Fitting a helical minibinder to a DUF2199 protein

A surface that mixes greasy and charged groups poses an awkward chemical problem: a binder has to cover the nonpolar parts without stripping water from charges that it leaves unpaired. The site here, on a bacterial DUF2199 domain-containing protein, sets tryptophans, prolines and leucines among acidic and basic side chains. All the structures below are computed, and each gain or loss in binding is a prediction rather than a measurement.

The target sequence is: MSYQCACCGETHQGLPDIGSAAPWPMYTIPEQEREQRVRLTKDTCVIDEQEFFVRGVLEIPVHGQEQTFGFGVWVSQSEDHFRCYQKHPDANDIGPFFGWLCTEIQIFAPTLSLKTKAHFQGNGLRPWIELEPTDHPLAVAQREGISLDRAWEIVHEYLPKK

The starting binder, of 90 residues, is: MKEEIIKYLEEIIAILSKKELSKEDQEEARMHFYAVFALMPKEDMERAIAELAEIGGLGVLAGNPLKDNPEIKERVRQLAKKLLEEWRSR

Helix 2 of the binder makes most of the initial interface. Its Glu27, Glu28 and Met31 lie against target Trp100, its Arg30 and Tyr34 meet target Glu51, and its Ala38 rests on target Trp24 and Leu112. Helix 1 reaches target Pro110. Each mutant is built on the running best and compared with it.

The first mutant has aspartate in place of Glu4 in helix 1, with phenylalanine in place of Arg30 and asparagine in place of His32 in helix 2. It is predicted to bind far worse. Originally Glu4 touches target Pro110, Arg30 forms a salt bridge with target Glu51, and His32 grazes target Ser113. The mutant cannot be placed reliably on the target, so there are no new contacts to interpret.

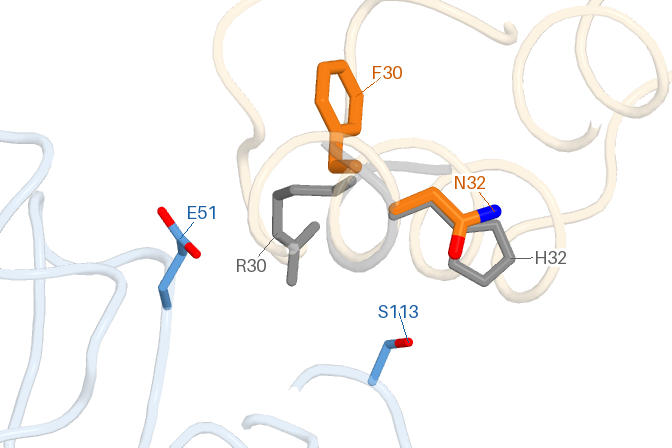
Phenylalanine in place of Arg30 and asparagine in place of His32, overlaid on the earlier pose, with old side chains gray, new ones orange, and target Glu51 and Ser113 blue. Each close-up shows one of several predicted models, with close polar atoms joined by dashes; the text counts only contacts that most of the models share.

Phenylalanine in place of Arg30 returns, now with arginine in place of Glu27, and the modelled interface deteriorates. Position 27 trades packing on target Trp100 for a hydrogen bond to target Ser76. Phe30 finds no lasting partner, perhaps because a bulky ring is a poor neighbour for the carboxylate of target Glu51, though either mutation could be responsible.

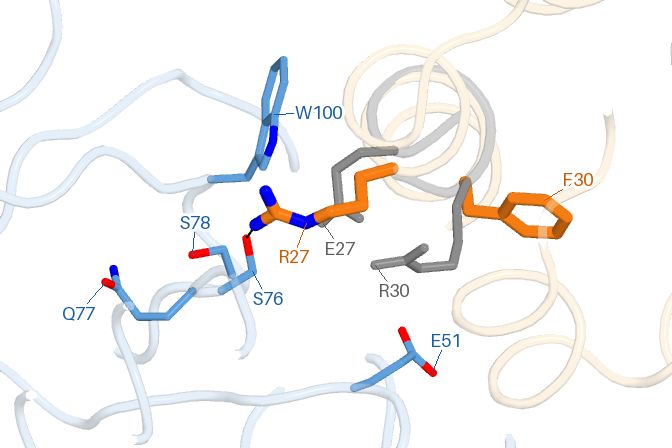
Arginine in place of Glu27 and phenylalanine in place of Arg30, with target Glu51, Ser76 and Trp100.

Another mutant combines phenylalanine in place of Tyr8, aspartate in place of Glu28 and phenylalanine in place of Tyr34. It underperforms badly in silico, with no dependable binding arrangement. In the starting design, Tyr8 touches target Pro110, Glu28 touches target Trp100, and Tyr34 lies across target Pro25 and Thr28 while hydrogen bonding to Glu51. Phenylalanine lacks the hydroxyl for that bond, which is one plausible cause.

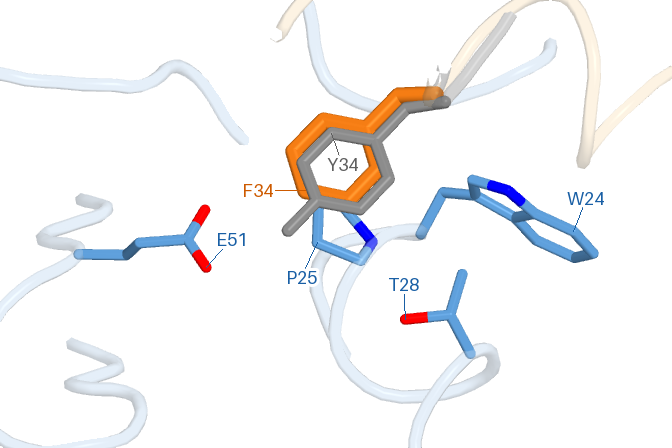
Phenylalanine in place of Tyr34, overlaid on the earlier pose, with target Trp24, Pro25, Thr28 and Glu51.

With tyrosine in place of Glu4 and histidine in place of Gly59 in helix 4, the binder is predicted to bind better. Tyr4 keeps the contact with target Pro110, and aromatic rings generally sit well against proline. Gly59 only skims target Gln50, whereas His59 has a side chain to lay against target Asp48. Binder Phe37 and Met45 also settle onto target Trp24. The two mutations cannot be judged separately, and both enter the running best.

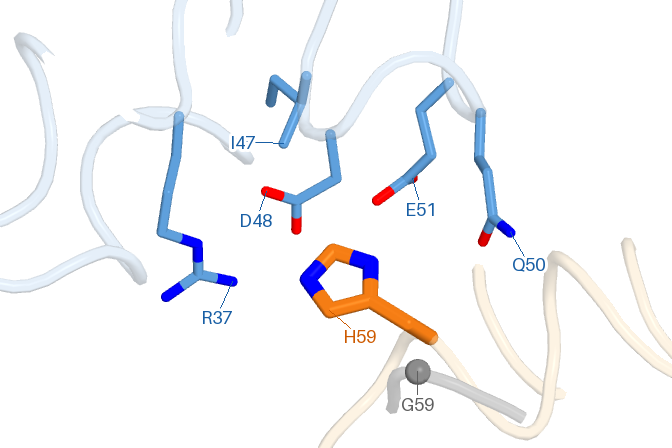
Histidine in place of Gly59, with target Arg37, Asp48 and Gln50.

Leucine in place of Tyr8, together with glycine in place of Ala38, leaves predicted binding about the same. Position 8 leaves target Pro110 and just brushes Ser113, while Gly38 hardly reaches target Trp24 and Leu112. Gains elsewhere, including binder His32 against target Trp100, may compensate. Neither mutation is kept.

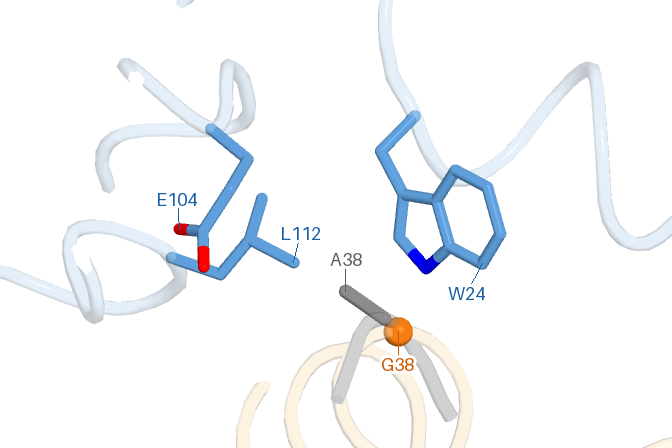
Glycine in place of Ala38, with target Trp24, Glu104 and Leu112.

Isoleucine in place of Met1, at the binder's amino terminus, is expected to hurt. Methionine rests on target Ala109, but isoleucine holds no consistent contact. The shorter, branched side chain probably lacks the reach, and Met1 stays.

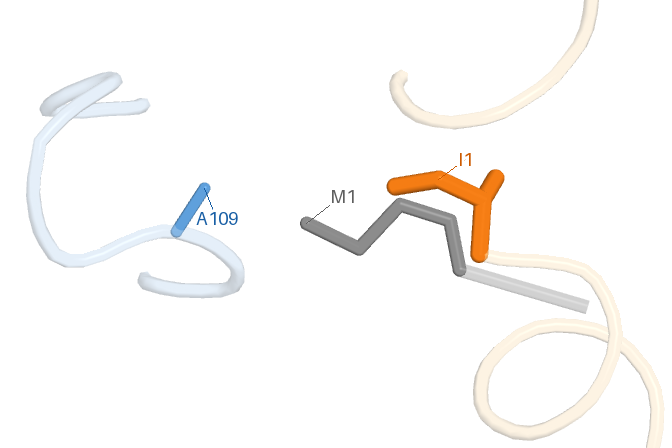
Isoleucine in place of Met1, with target Ala109.

Methionine in place of Tyr4 and tyrosine in place of Arg30 give what is expected to be a much weaker binder. Met4 still meets target Pro110, but Tyr30 gives up the salt bridge to target Glu51 and finds no steady substitute. Further along helix 2, Tyr34, Ala35 and Leu39 lose their packing on target Glu51, Leu112 and Pro110 respectively. A ring at position 30 may unsettle the helix's seating, although Met4 could share the blame.

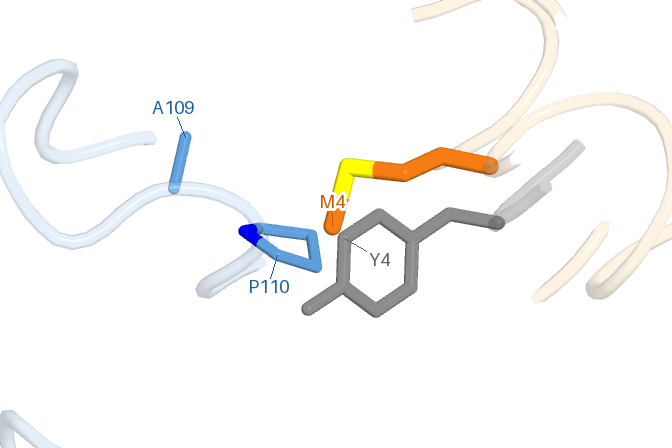
Methionine in place of Tyr4, with target Ala109 and Pro110.

Next come lysine in place of Ala38 and, in the binder's loops, threonine in place of Leu58 and serine in place of Pro65. The modelled interface improves. Lys38 retains alanine's contacts with target Trp24 and Leu112 and extends to Glu104, and a hydrocarbon stem with a positive tip plausibly suits this greasy patch with an acidic edge. Position 58 shifts a faint contact from target Thr28 to Arg37, and position 65 remains without a regular partner. Binder Tyr8 also gains a hydrogen bond to the backbone of target Leu112. All three mutations are carried forward, with the credit unassigned.

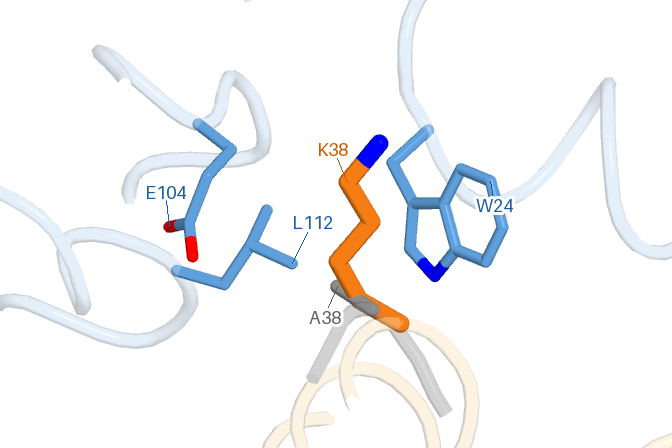
Lysine in place of Ala38, with target Trp24, Glu104 and Leu112.

Aspartate in place of Glu28, now on its own, performs about as well in silico as the running best. The shorter acid exchanges packing on target Trp100 for a hydrogen bond to it and a salt bridge with target Lys115. Meanwhile, binder Tyr8 and His59 lose hydrogen bonds to target Leu112 and Asp48. The gains and losses seem to cancel, and Glu28 remains.

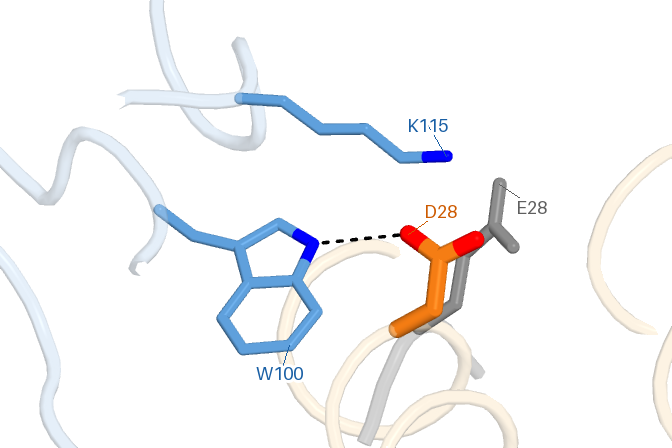
Aspartate in place of Glu28, with target Trp100 and Lys115.

A mutant with methionine in place of Tyr4 and tryptophan in place of Tyr34 is predicted to bind much worse. Met4 keeps only a glancing contact with target Pro110. Trp34 preserves the backbone hydrogen bond to target Trp24 and lies against Pro25 and Phe53, but loses target Thr28 and Glu51. The larger ring apparently cannot reproduce tyrosine's fit and polar tip, and the looser contact at position 4 may add to the cost.

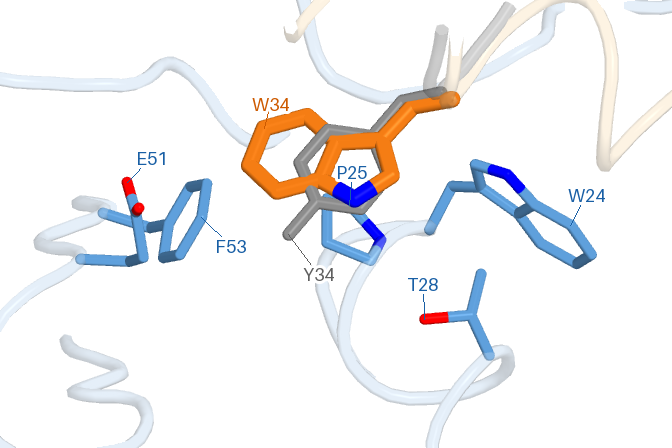
Tryptophan in place of Tyr34, with target Trp24, Pro25, Thr28, Glu51 and Phe53.

Leucine in place of Gly63, in helix 4, is expected to help, and it joins the running best. Direct contacts do not explain this: glycine grazes target Gln50, and leucine has no persistent contact at all. Elsewhere, binder Glu24 gains a salt bridge with target Lys115, and binder Ile49 and Thr58 meet target Thr28 and Arg37, while the hydrogen bonds to target Leu112 and Asp48 disappear. Leucine favors a helix much more than glycine does, so it may work by steadying the binder.

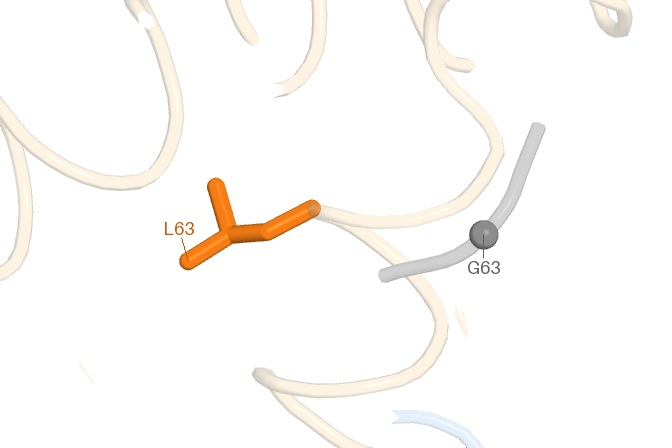
Leucine in place of Gly63, with the old binder overlaid on the new pose and no target residue near enough to draw.

With phenylalanine in place of Tyr34, tyrosine in place of Phe37 and arginine in place of Lys38, the modelled interface deteriorates sharply. Arg38 touches the same residues as lysine, and Tyr37 firms up a marginal contact with target Thr28. Phe34 still covers target Pro25 and Thr28 but no longer engages Glu51. The missing hydroxyl is therefore the leading suspect, though it is not tested alone.

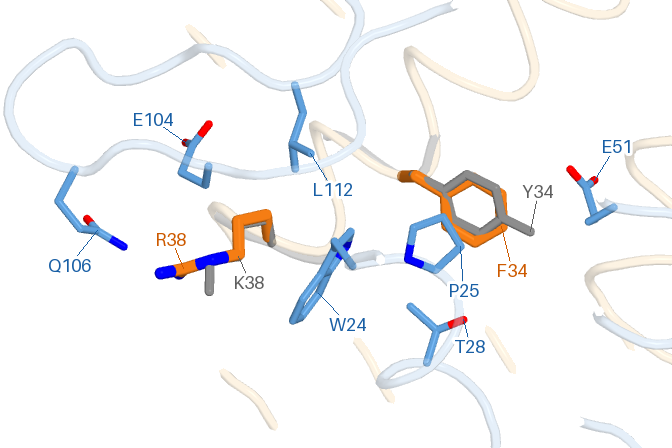
Phenylalanine in place of Tyr34 and arginine in place of Lys38, with target Trp24, Pro25, Thr28, Glu51, Glu104 and Leu112.

Phenylalanine in place of Tyr4, glutamate in place of Tyr8 and valine in place of Tyr34 are together expected to hurt severely. No trustworthy model of the complex emerges. In the running best, Tyr4 leans on target Pro110 and Tyr8 makes only light contacts nearby. Valine offers neither the ring nor the hydroxyl with which Tyr34 spans target Pro25 and Glu51, a likely contributor to the loss.

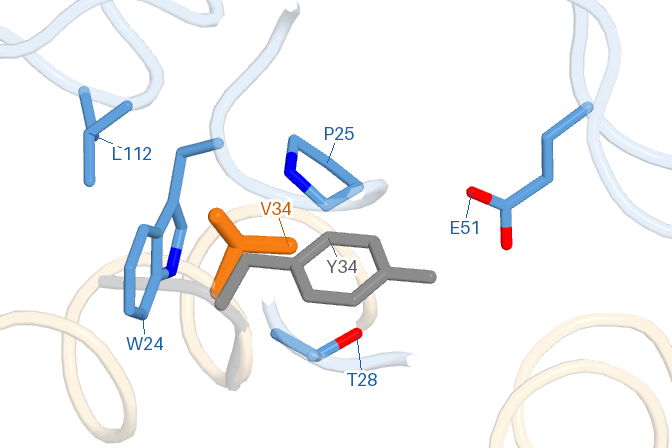
Valine in place of Tyr34, overlaid on the earlier pose, with target Trp24, Pro25, Thr28 and Glu51.

Isoleucine in place of Lys38 makes little difference to predicted binding and is not retained. Ile38 loses target Leu112 but still lies against Trp24 and Glu104, and binder Phe37 returns to target Trp24. This suggests that the positive charge at position 38 is dispensable.

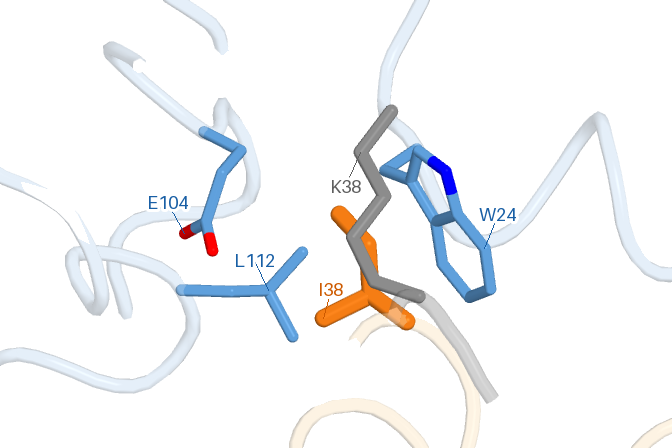
Isoleucine in place of Lys38, with target Trp24, Glu104 and Leu112.

A mutant with asparagine in place of Arg30 and serine in place of Leu61, in helix 4, roughly matches the running best in silico and does not replace it. Asn30 scarcely reaches target Glu51, and Ser61 keeps only a trace of leucine's contact with target Gln50. The salt bridge thus appears expendable here, so its loss alone is a poor explanation for the earlier results with rings at position 30.

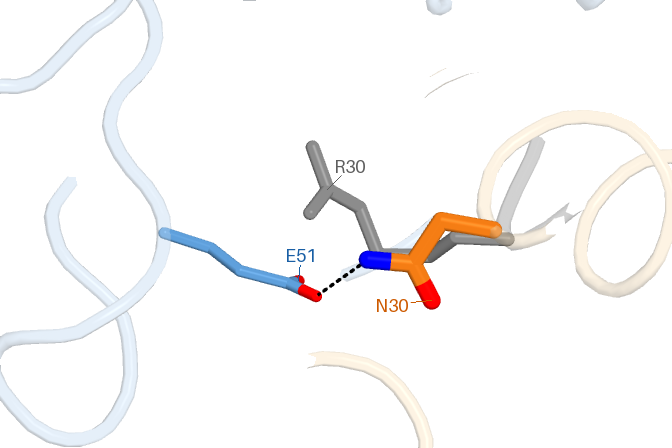
Asparagine in place of Arg30, with target Glu51.

The best design overall carries Tyr4, Lys38, Thr58, His59, Leu63 and Ser65. It is predicted to bind far better than the starting design, and its interface is modelled with confidence.

Its sequence is: MKEYIIKYLEEIIAILSKKELSKEDQEEARMHFYAVFKLMPKEDMERAIAELAEIGGTHVLALNSLKDNPEIKERVRQLAKKLLEEWRSR

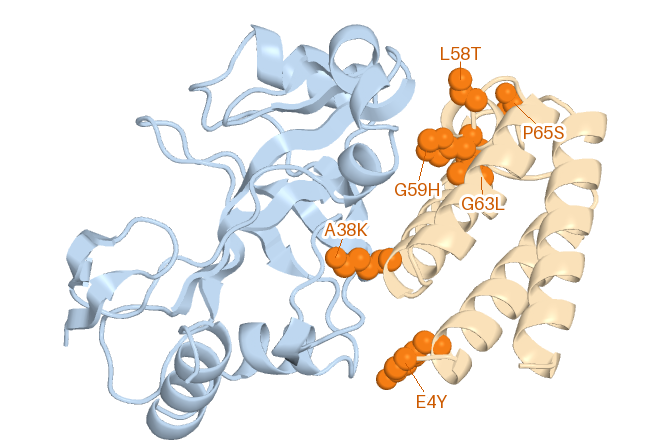
The whole final complex, with the target pale blue, the binder pale orange, and side chains that differ from the start as orange spheres.

The predictions favor an interface carried by helix 2, with tyrosine at binder position 34 to cover target Pro25 and Thr28 and hydrogen bond to Glu51. Every mutant that replaces it fares far worse, although each has other mutations too. Binder Glu27, Glu28 and Met31 cover target Trp100, with aspartate also acceptable at 28. Position 38 accepts lysine or isoleucine against target Trp24, and position 30 accepts arginine or asparagine near target Glu51.

Around that core, the favored binder has methionine at 1, tyrosine at 4 against target Pro110, histidine at 59, which ends up against target Thr28 and Ile29, and a helix-forming leucine at 63. The changes to avoid are isoleucine at 1 and, on the evidence of combined mutations, an aromatic ring at 30, methionine at 4, and phenylalanine, tryptophan or valine at 34.